A nanobody against an NlpC/P60 domain-containing protein

The surface this nanobody covers on its target, an NlpC/P60 domain-containing protein from Pseudomonadota, has two parts. A helix presents leucine and methionine side chains, and neighbouring strands and loops mix nonpolar residues with charged ones. All structures and changes in binding described here come from computation, not experiment.

Target sequence: MHITPVFRSRTWQLTAALLITATLAGCGHSPSKSAPPSGHTYSPVAPADPAAASSVLMRALGLVGTPYRYGGNTPESGFDCSGLVTYVYRDMLALNLPRTSRELAAIQGPKIATDRLTAGDLVFFGDKGNVWHVGIYVGEGRFVHAPSTGGTVRLDYLDGPYWRNHYTGAKRVLR

Starting nanobody: DVQLQASGGGSVQAGGSLRLSCVASQNLSGSDVTGWYRQVPGSQRERVALIFSSTIFYAGSVEGRFTISRDNAKNSIYLQMNNLKPEDSAVYYCRAIDRDDYWGQGTQVTVSS

In silico complex, binder last:
């Protein structure tokens, strides 16, 4: 029996194209699933303020599954990448961070090596000095972020094939 | 994709103990976030205990009484609950996060005074 659903291939290609155009809205496009890290060993670096880091980590993980929304700032409306960050830090710590990923990346502070990351650090992604994405590092080379239209807040790997190629650095916003 | 099967709930008198188990259908080793949550009718689901990396977090109300553990060889997460109080009565849900968010179906714990 020969079954060829030829019509599905065209329809699904158009659907995929529409998803790609939505990534121009200020947060980067990401794969829905990442491969495990490719050989990086992430040290279990203890944060300077474990209670603050724990509060941020637990809140961020609790928001996994929330829909992405361009310009979104709340769990009820959904989040974009930097909206998730500003919400979590304000909600848990009353810490007012800049609203955009570019402004977050511009926060004063030392460079943080990948093997010195700790829970609550912000991790940034971009191209050629242009930051367009941010997430919250939660340890073990993993970060929580709101990836793009059609997606949800989720956990990804820094060393995943897509994110590794766009990583630009980190900022420590918890003392 | 990942199925979580929670078990071990039941009824006990205050001061008693229960051990909850959660078996995953796939390997949860290494990078997974795993934990236990509970919910009383009419309330939001609250975190009880969480394992991430080498760190364990407990809700203040259960610290010292509950112990979370993970056995990667058995793809299992456990919650040992000692010195149970009526306030611990709830449906307990196990959770795993690995790119995607997975929840167990819950197991009822009832602590009578």
């Amino acid at each position: 029996m020969h079954i060829t659903p030829v019509f599905r291939s065209r329809t699904w290609q158009l659907t995929a194209a529409l998803l790609i155009t939505a990534t121009l809205a200020g947060c980067g496009h990401s794969p829905s699933k990442s491969a495990p890290p490719s050989g990086h060993t992430y040290s279990p670096v203890a944060p300077a303020d474990p209670a603050a880091a724990s509060s941020v980590l637990m809140r961020a993980l609790g928001l996994v599954g929330t829909p992405y929304r361009y310009g979104g700032n709340t769990p009820e409306s959904g989040f974009d990448c930097s909206g998730l960050v500003t919400y979590v830090y304000r909600d848990m710590l009353a810490l007012n961070l800049p609203r955009t990923s570019r402004e977050l990346a511009a926060i004063q502070g030392p460079k943080i090596a990948t093997d010195r990351l700790t829970a609550g650090d912000l991790v940034f992604f971009g191209d050629k000095g242009n930051v367009w994405h941010v997430g919250i590092y939660v340890g073990e080379g993993r970060f929580v972020h709101a990836p793009s239209t059609g997606g949800t807040v989720r956990l990804d790997y820094l060393d995943g094939p897509y994110w590794r190629n766009h990583y630009t650095g980190a900022k420590r916003v918890l003392r | 994709d990942v199925q979580l099967q929670a078990s071990g709930g039941g009824s006990v008198q205050a001061g008693g103990s229960l051990r909850l188990s959660c078996v995953a259908s796939q390997n949860l080793s290494g990078s997974d976030v795993t934990g236990w949550y509970r919910q009383v009718p009419g309330s939001q689901r609250e975190r009880v205990a969480l394992i991430f990396s080498s760190t364990i977090f407990y809700a203040g109300s259960v610290e010292g009484r509950f112990t979370i553990s993970r056995d990667n060889a058995k793809n299992s997460i456990y919650l040992q609950m000692n010195n149970l109080k009526p306030e611990d009565s709830a449906v307990y849900y196990c959770r795993a996060i690995d790119r995607d968010d997975y929840w167990g179906q819950g197991t009822q714990v009832t602590v009578s005074s």

At the start, the binder's V33 in CDR1, framework R47 and F57 in CDR2 rest on the target's helix, while F52 and S53 in CDR2 meet the stretch from target V138 to R142. In CDR3, R95 hydrogen-bonds to the backbone of target L61, I97 touches target L61 and L155, and D101 lies against target V64.

The first variant, D32N in CDR1, is probably a worse binder. The aspartate only grazes target R142, but asparagine has nearly the same shape, so the loss may reflect a missing attraction between opposite charges.

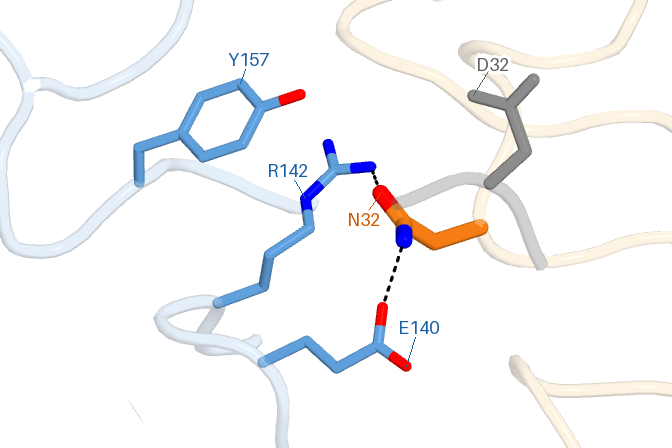
D32N near target E140, R142 and Y157, with the old side chain gray, the new one orange and target residues blue. Dashes in these pictures mark polar contacts in a single prediction; some don't hold up in repeat predictions, and the text doesn't count them.

Predicted binding after F52E in CDR2 deteriorates. The phenylalanine lies across target V138, G139 and R142, and the variant cannot be placed reliably. Glutamate could in principle pair with the arginine, but burying a charge beside valine probably costs more than that would return.

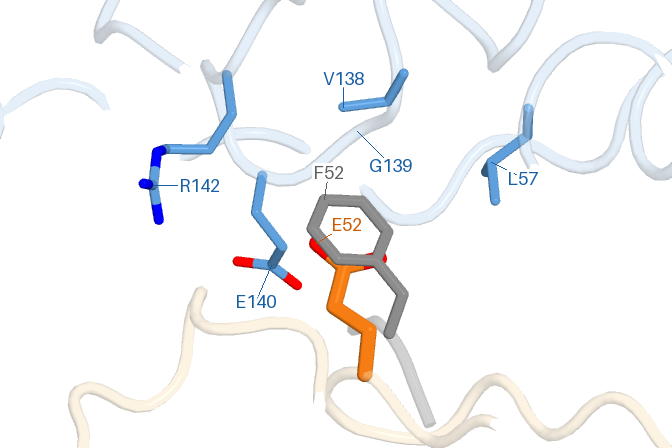
F52E laid onto the earlier pose, with target V138, G139 and R142.

If F52W is made, the nanobody is expected to bind worse. Tryptophan keeps an aromatic face to offer target V138, G139 and R142, yet no convincing complex emerges. The larger ring may not fit.

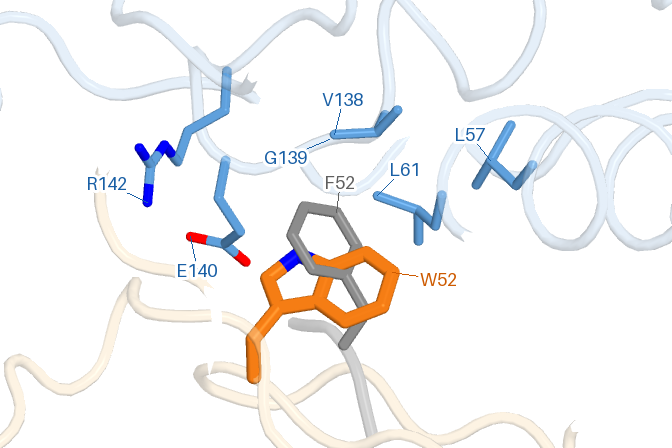
F52W beside target L57, L61, V138 and R142.

Combining V33W in CDR1 with D100Y in CDR3 probably gives a worse binder. V33 touches target L61, whereas D100 has no steady partner. The new contacts are uncertain, and this variant alone cannot assign the loss to either replacement.

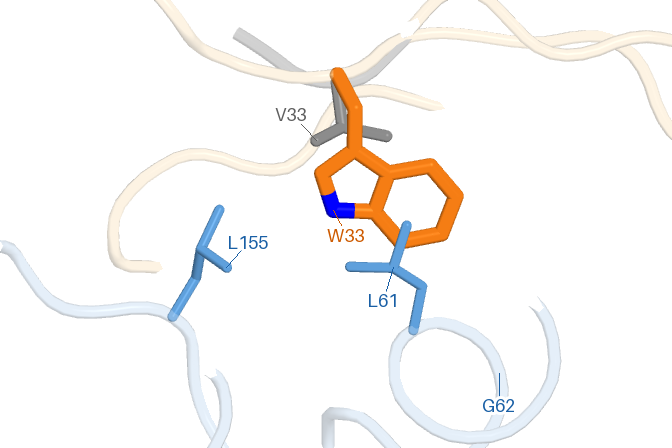
V33W laid onto the earlier pose, with target L61, G62 and L155.

Modelled binding also declines after V33W alone, so the tryptophan is enough to do harm. Its position is unresolved, but the space that valine fills against target L61 plausibly has no room for an indole.

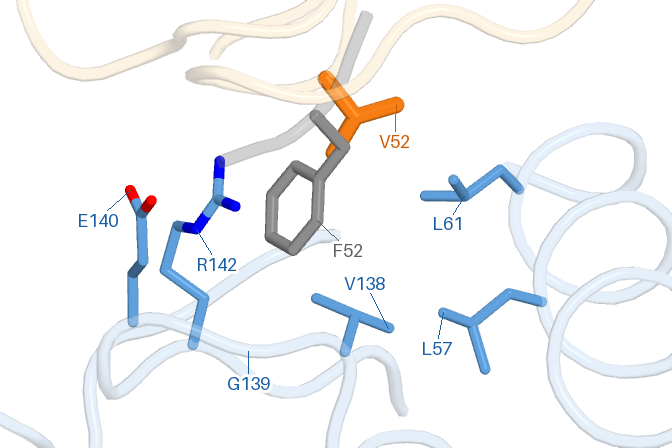
F52V near target V138, G139 and R142.



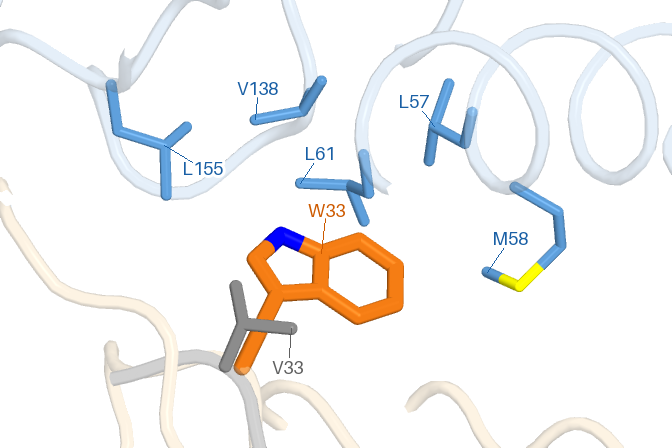
V33W near target L57, M58 and L61.

That single replacement, the sixth variant, follows a fifth that returns to CDR2: if F52V is made, the nanobody is predicted to bind worse. Valine is nonpolar but probably too short to span target V138, G139 and R142 as phenylalanine does, though no dependable pose shows this.

L50K in CDR2 is probably a worse binder. The leucine makes only light contact with target L57, M58 and L61, and the variant has no settled placement. Even the edge of such a nonpolar patch may deprive a charged lysine of water.

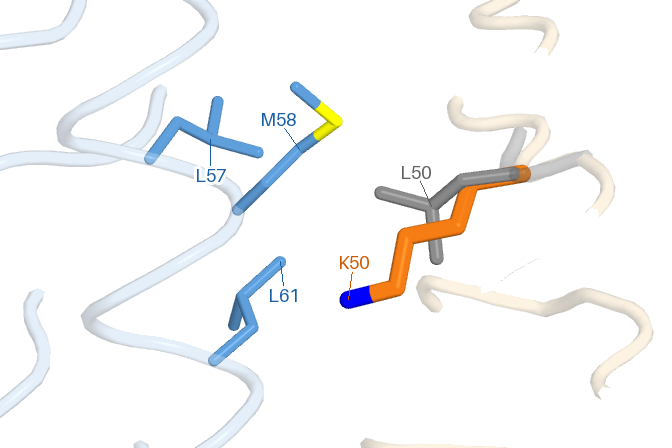
L50K laid onto the earlier pose, with target L57, M58 and L61.

Computed binding after F57M in CDR2 weakens. The phenylalanine rests on helix residues S54, L57 and M58 of the target. The methionine's contacts are uncertain, but a flexible chain may be a poor substitute for a rigid, flat ring.

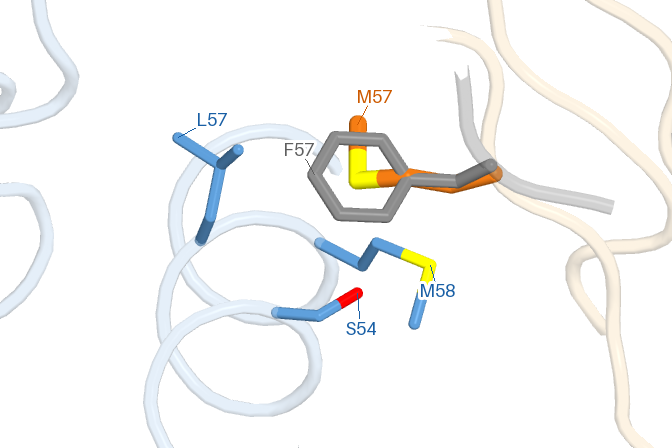
F57M with target S54, L57 and M58.

If F57L is made, binding is again expected to be worse. Leucine offers the same helix a branched nonpolar group, yet yields no reliable complex, suggesting that shape matters beyond hydrophobicity. The starting nanobody remains the best design so far.

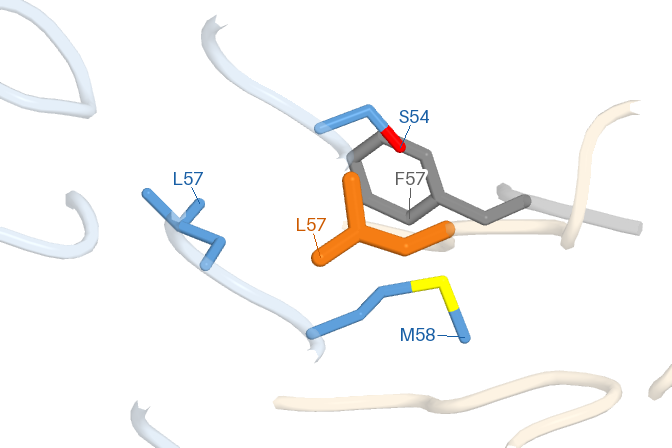
F57L with target S54, L57 and M58.

D98E with D100T, both in CDR3, is probably a far better binder. Position 98 trades a glancing contact with target R142 for one with L155, and T100 brushes target V64, T152 and R154. The pose shifts, and binder R99 gains a backbone-to-backbone hydrogen bond with target L155, the kind that joins neighbouring strands. That bond may explain the gain, although neither replacement can be credited alone. Both are carried forward.

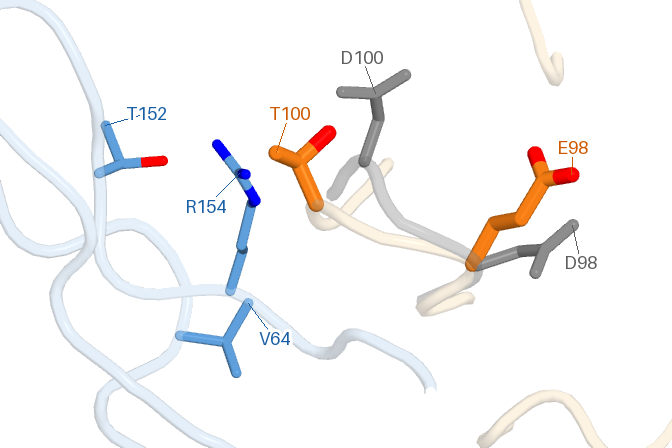
D98E and D100T with target V64, T152 and R154, the old binder laid onto the new pose.

Predicted binding after F57H remains comparable. Phenylalanine here touches target L57 and M58; histidine keeps M58 and hydrogen-bonds to target S54. A flat ring is preserved, and the polar bond perhaps offsets the lost packing. The best design so far keeps F57.

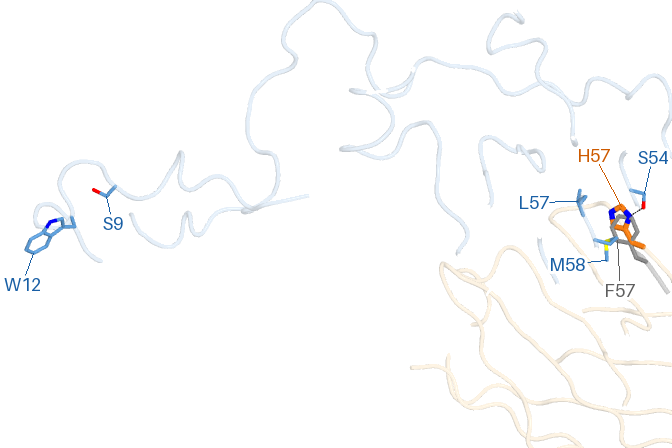
F57H with target S54, L57 and M58.

If F52L and S53G are made together in CDR2, the nanobody is expected to bind far worse. They remove the ring on target V138, G139 and R142 and the hydroxyl that bonds to target E140. No trustworthy pose results, and the two effects cannot be separated.

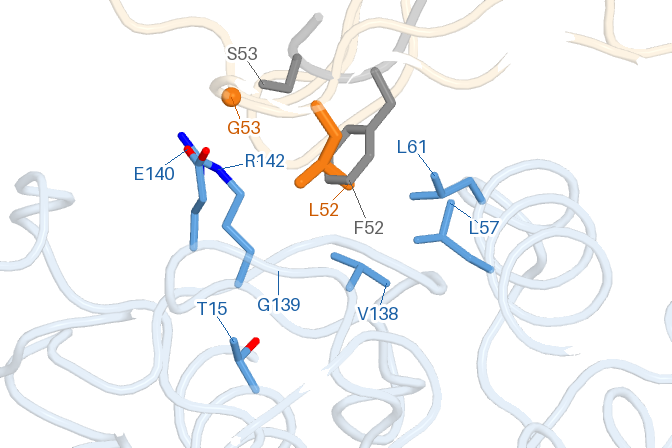
F52L and S53G near target V138, G139, E140 and R142.

S31E in CDR1 with S54Q in CDR2 is probably a far worse binder. Neither binder serine has a steady target contact, and the variant's placement is uncertain, so the contacts do not explain the loss.

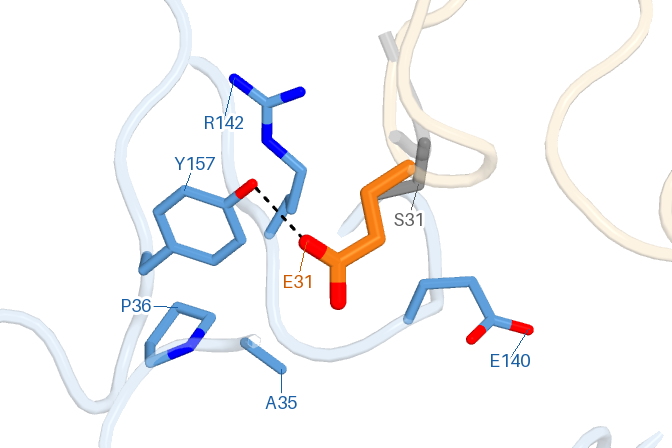
S31E near target E140, R142 and Y157.

Modelled binding after F57T with T100N deteriorates sharply. The binder loses its ring on target L57 and M58, along with the threonine that skims target V64, T152 and R154, and no clear arrangement takes their place. Earlier variants make the ring a likely cause, but T100N may contribute.

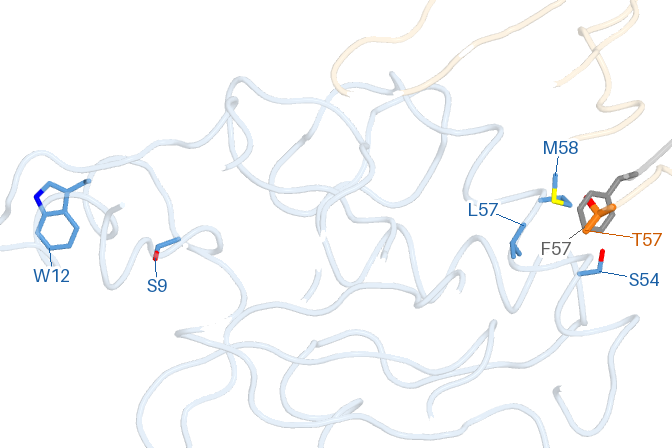
F57T with target S54, L57 and M58.

If I97V is made in CDR3, the nanobody is predicted to bind worse. Isoleucine reaches both target V64 and L155, while valine, in a shifted pose, keeps only V64. One extra carbon appears to let the side chain bridge these nonpolar residues, and I97 stays.

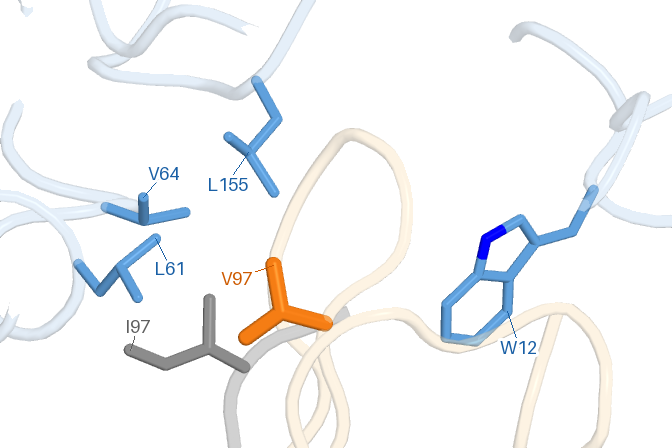
I97V with target L61, V64 and L155.

R99Y in CDR3 is probably a better binder. Arginine forms a salt bridge with target D156 but also lies against the like charge of target R154. Tyrosine, in a shifted pose, retains the backbone bond to target L155, contacts target K33, R154, D156 and Y157, and hydrogen-bonds to the backbone of target S34. Broader packing and relief from repulsion seem to outweigh the lost salt bridge. Y99 joins the best design so far.

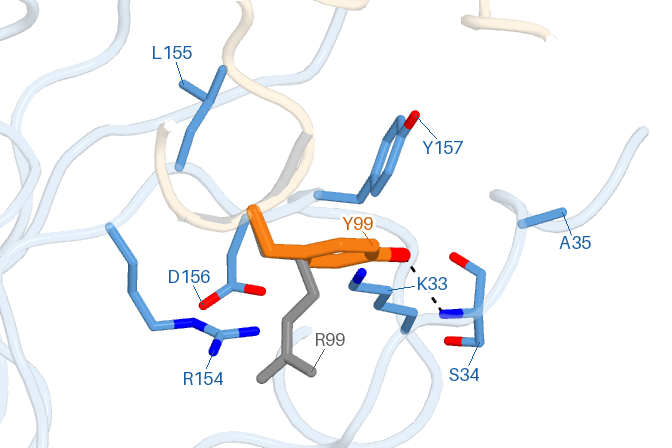
R99Y with target K33, S34, R154, L155, D156 and Y157.

Computed binding after Y99I falls steeply. Isoleucine has neither the ring that spreads over target R154, D156 and Y157 nor a hydroxyl to offer the backbone of target S34. These omissions probably account for the loss, although the variant's own contacts are unresolved.

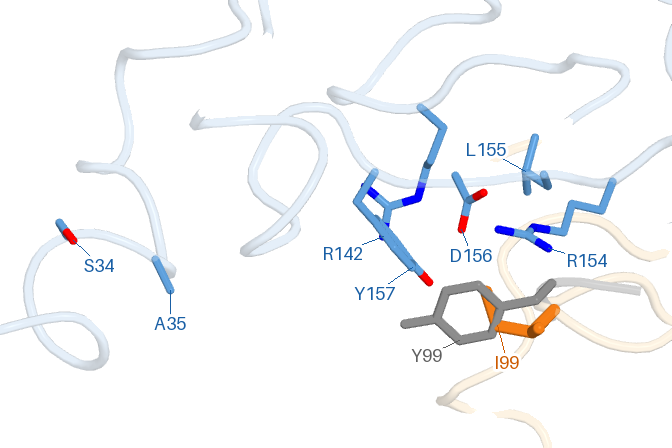
Y99I with target S34, R154, D156 and Y157.

If S31F is made in CDR1, the nanobody is expected to bind better. Serine touches target R142, bonds to it through the backbone and also bonds to target Y157, whereas phenylalanine has no steady contact. Elsewhere, binder F52 gains contact with target L57, but hydrogen bonds from binder R47 to the target M58 backbone and from binder S53 to target E140 disappear. These contacts do not readily explain the gain, which may be indirect. The replacement is kept.

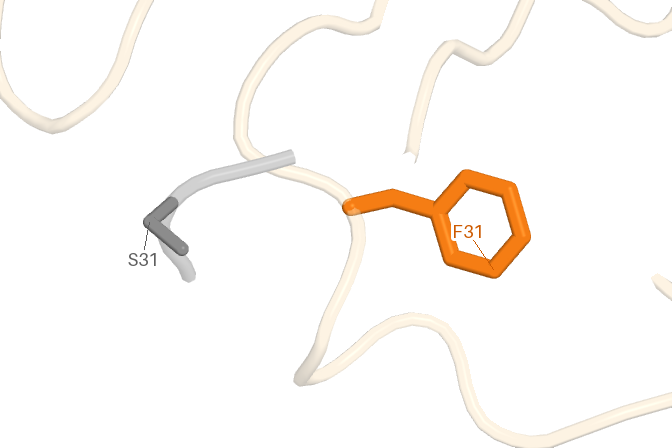
S31F, with the old binder laid onto the new pose and no target residue close enough to draw.

The best design overall carries S31F, D98E, R99Y and D100T. It is predicted to bind far better than the start, with a confidently modelled interface.

Final nanobody: DVQLQASGGGSVQAGGSLRLSCVASQNLSGFDVTGWYRQVPGSQRERVALIFSSTIFYAGSVEGRFTISRDNAKNSIYLQMNNLKPEDSAVYYCRAIEYTDYWGQGTQVTVSS

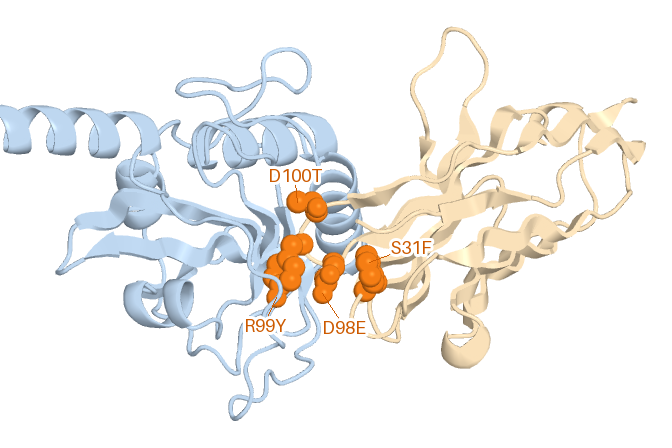
The final complex, with the target pale blue, the binder pale orange and side chains that differ from the start as orange spheres.

The predictions favor a binder whose CDR3 bonds backbone to backbone with target L155. They prefer tyrosine at 99 for its broad ring and hydroxyl, isoleucine at 97 to bridge target V64 and L155, and E98 with T100 as a pair. In CDR2 they favor phenylalanine at 52, over target V138, G139 and R142, and a flat ring at 57, phenylalanine or histidine, against the helix. In CDR1 they favor a small nonpolar residue at 33, phenylalanine at 31 for reasons that remain unclear, and aspartate at 32, which forms a salt bridge with target R142 in the final model.

They disfavor lysine at 50 beside the nonpolar helix face, charge or smaller aliphatic groups at 52, tryptophan at 33 or 52, a shorter side chain at 97, and giving up the ring at 57 or 99.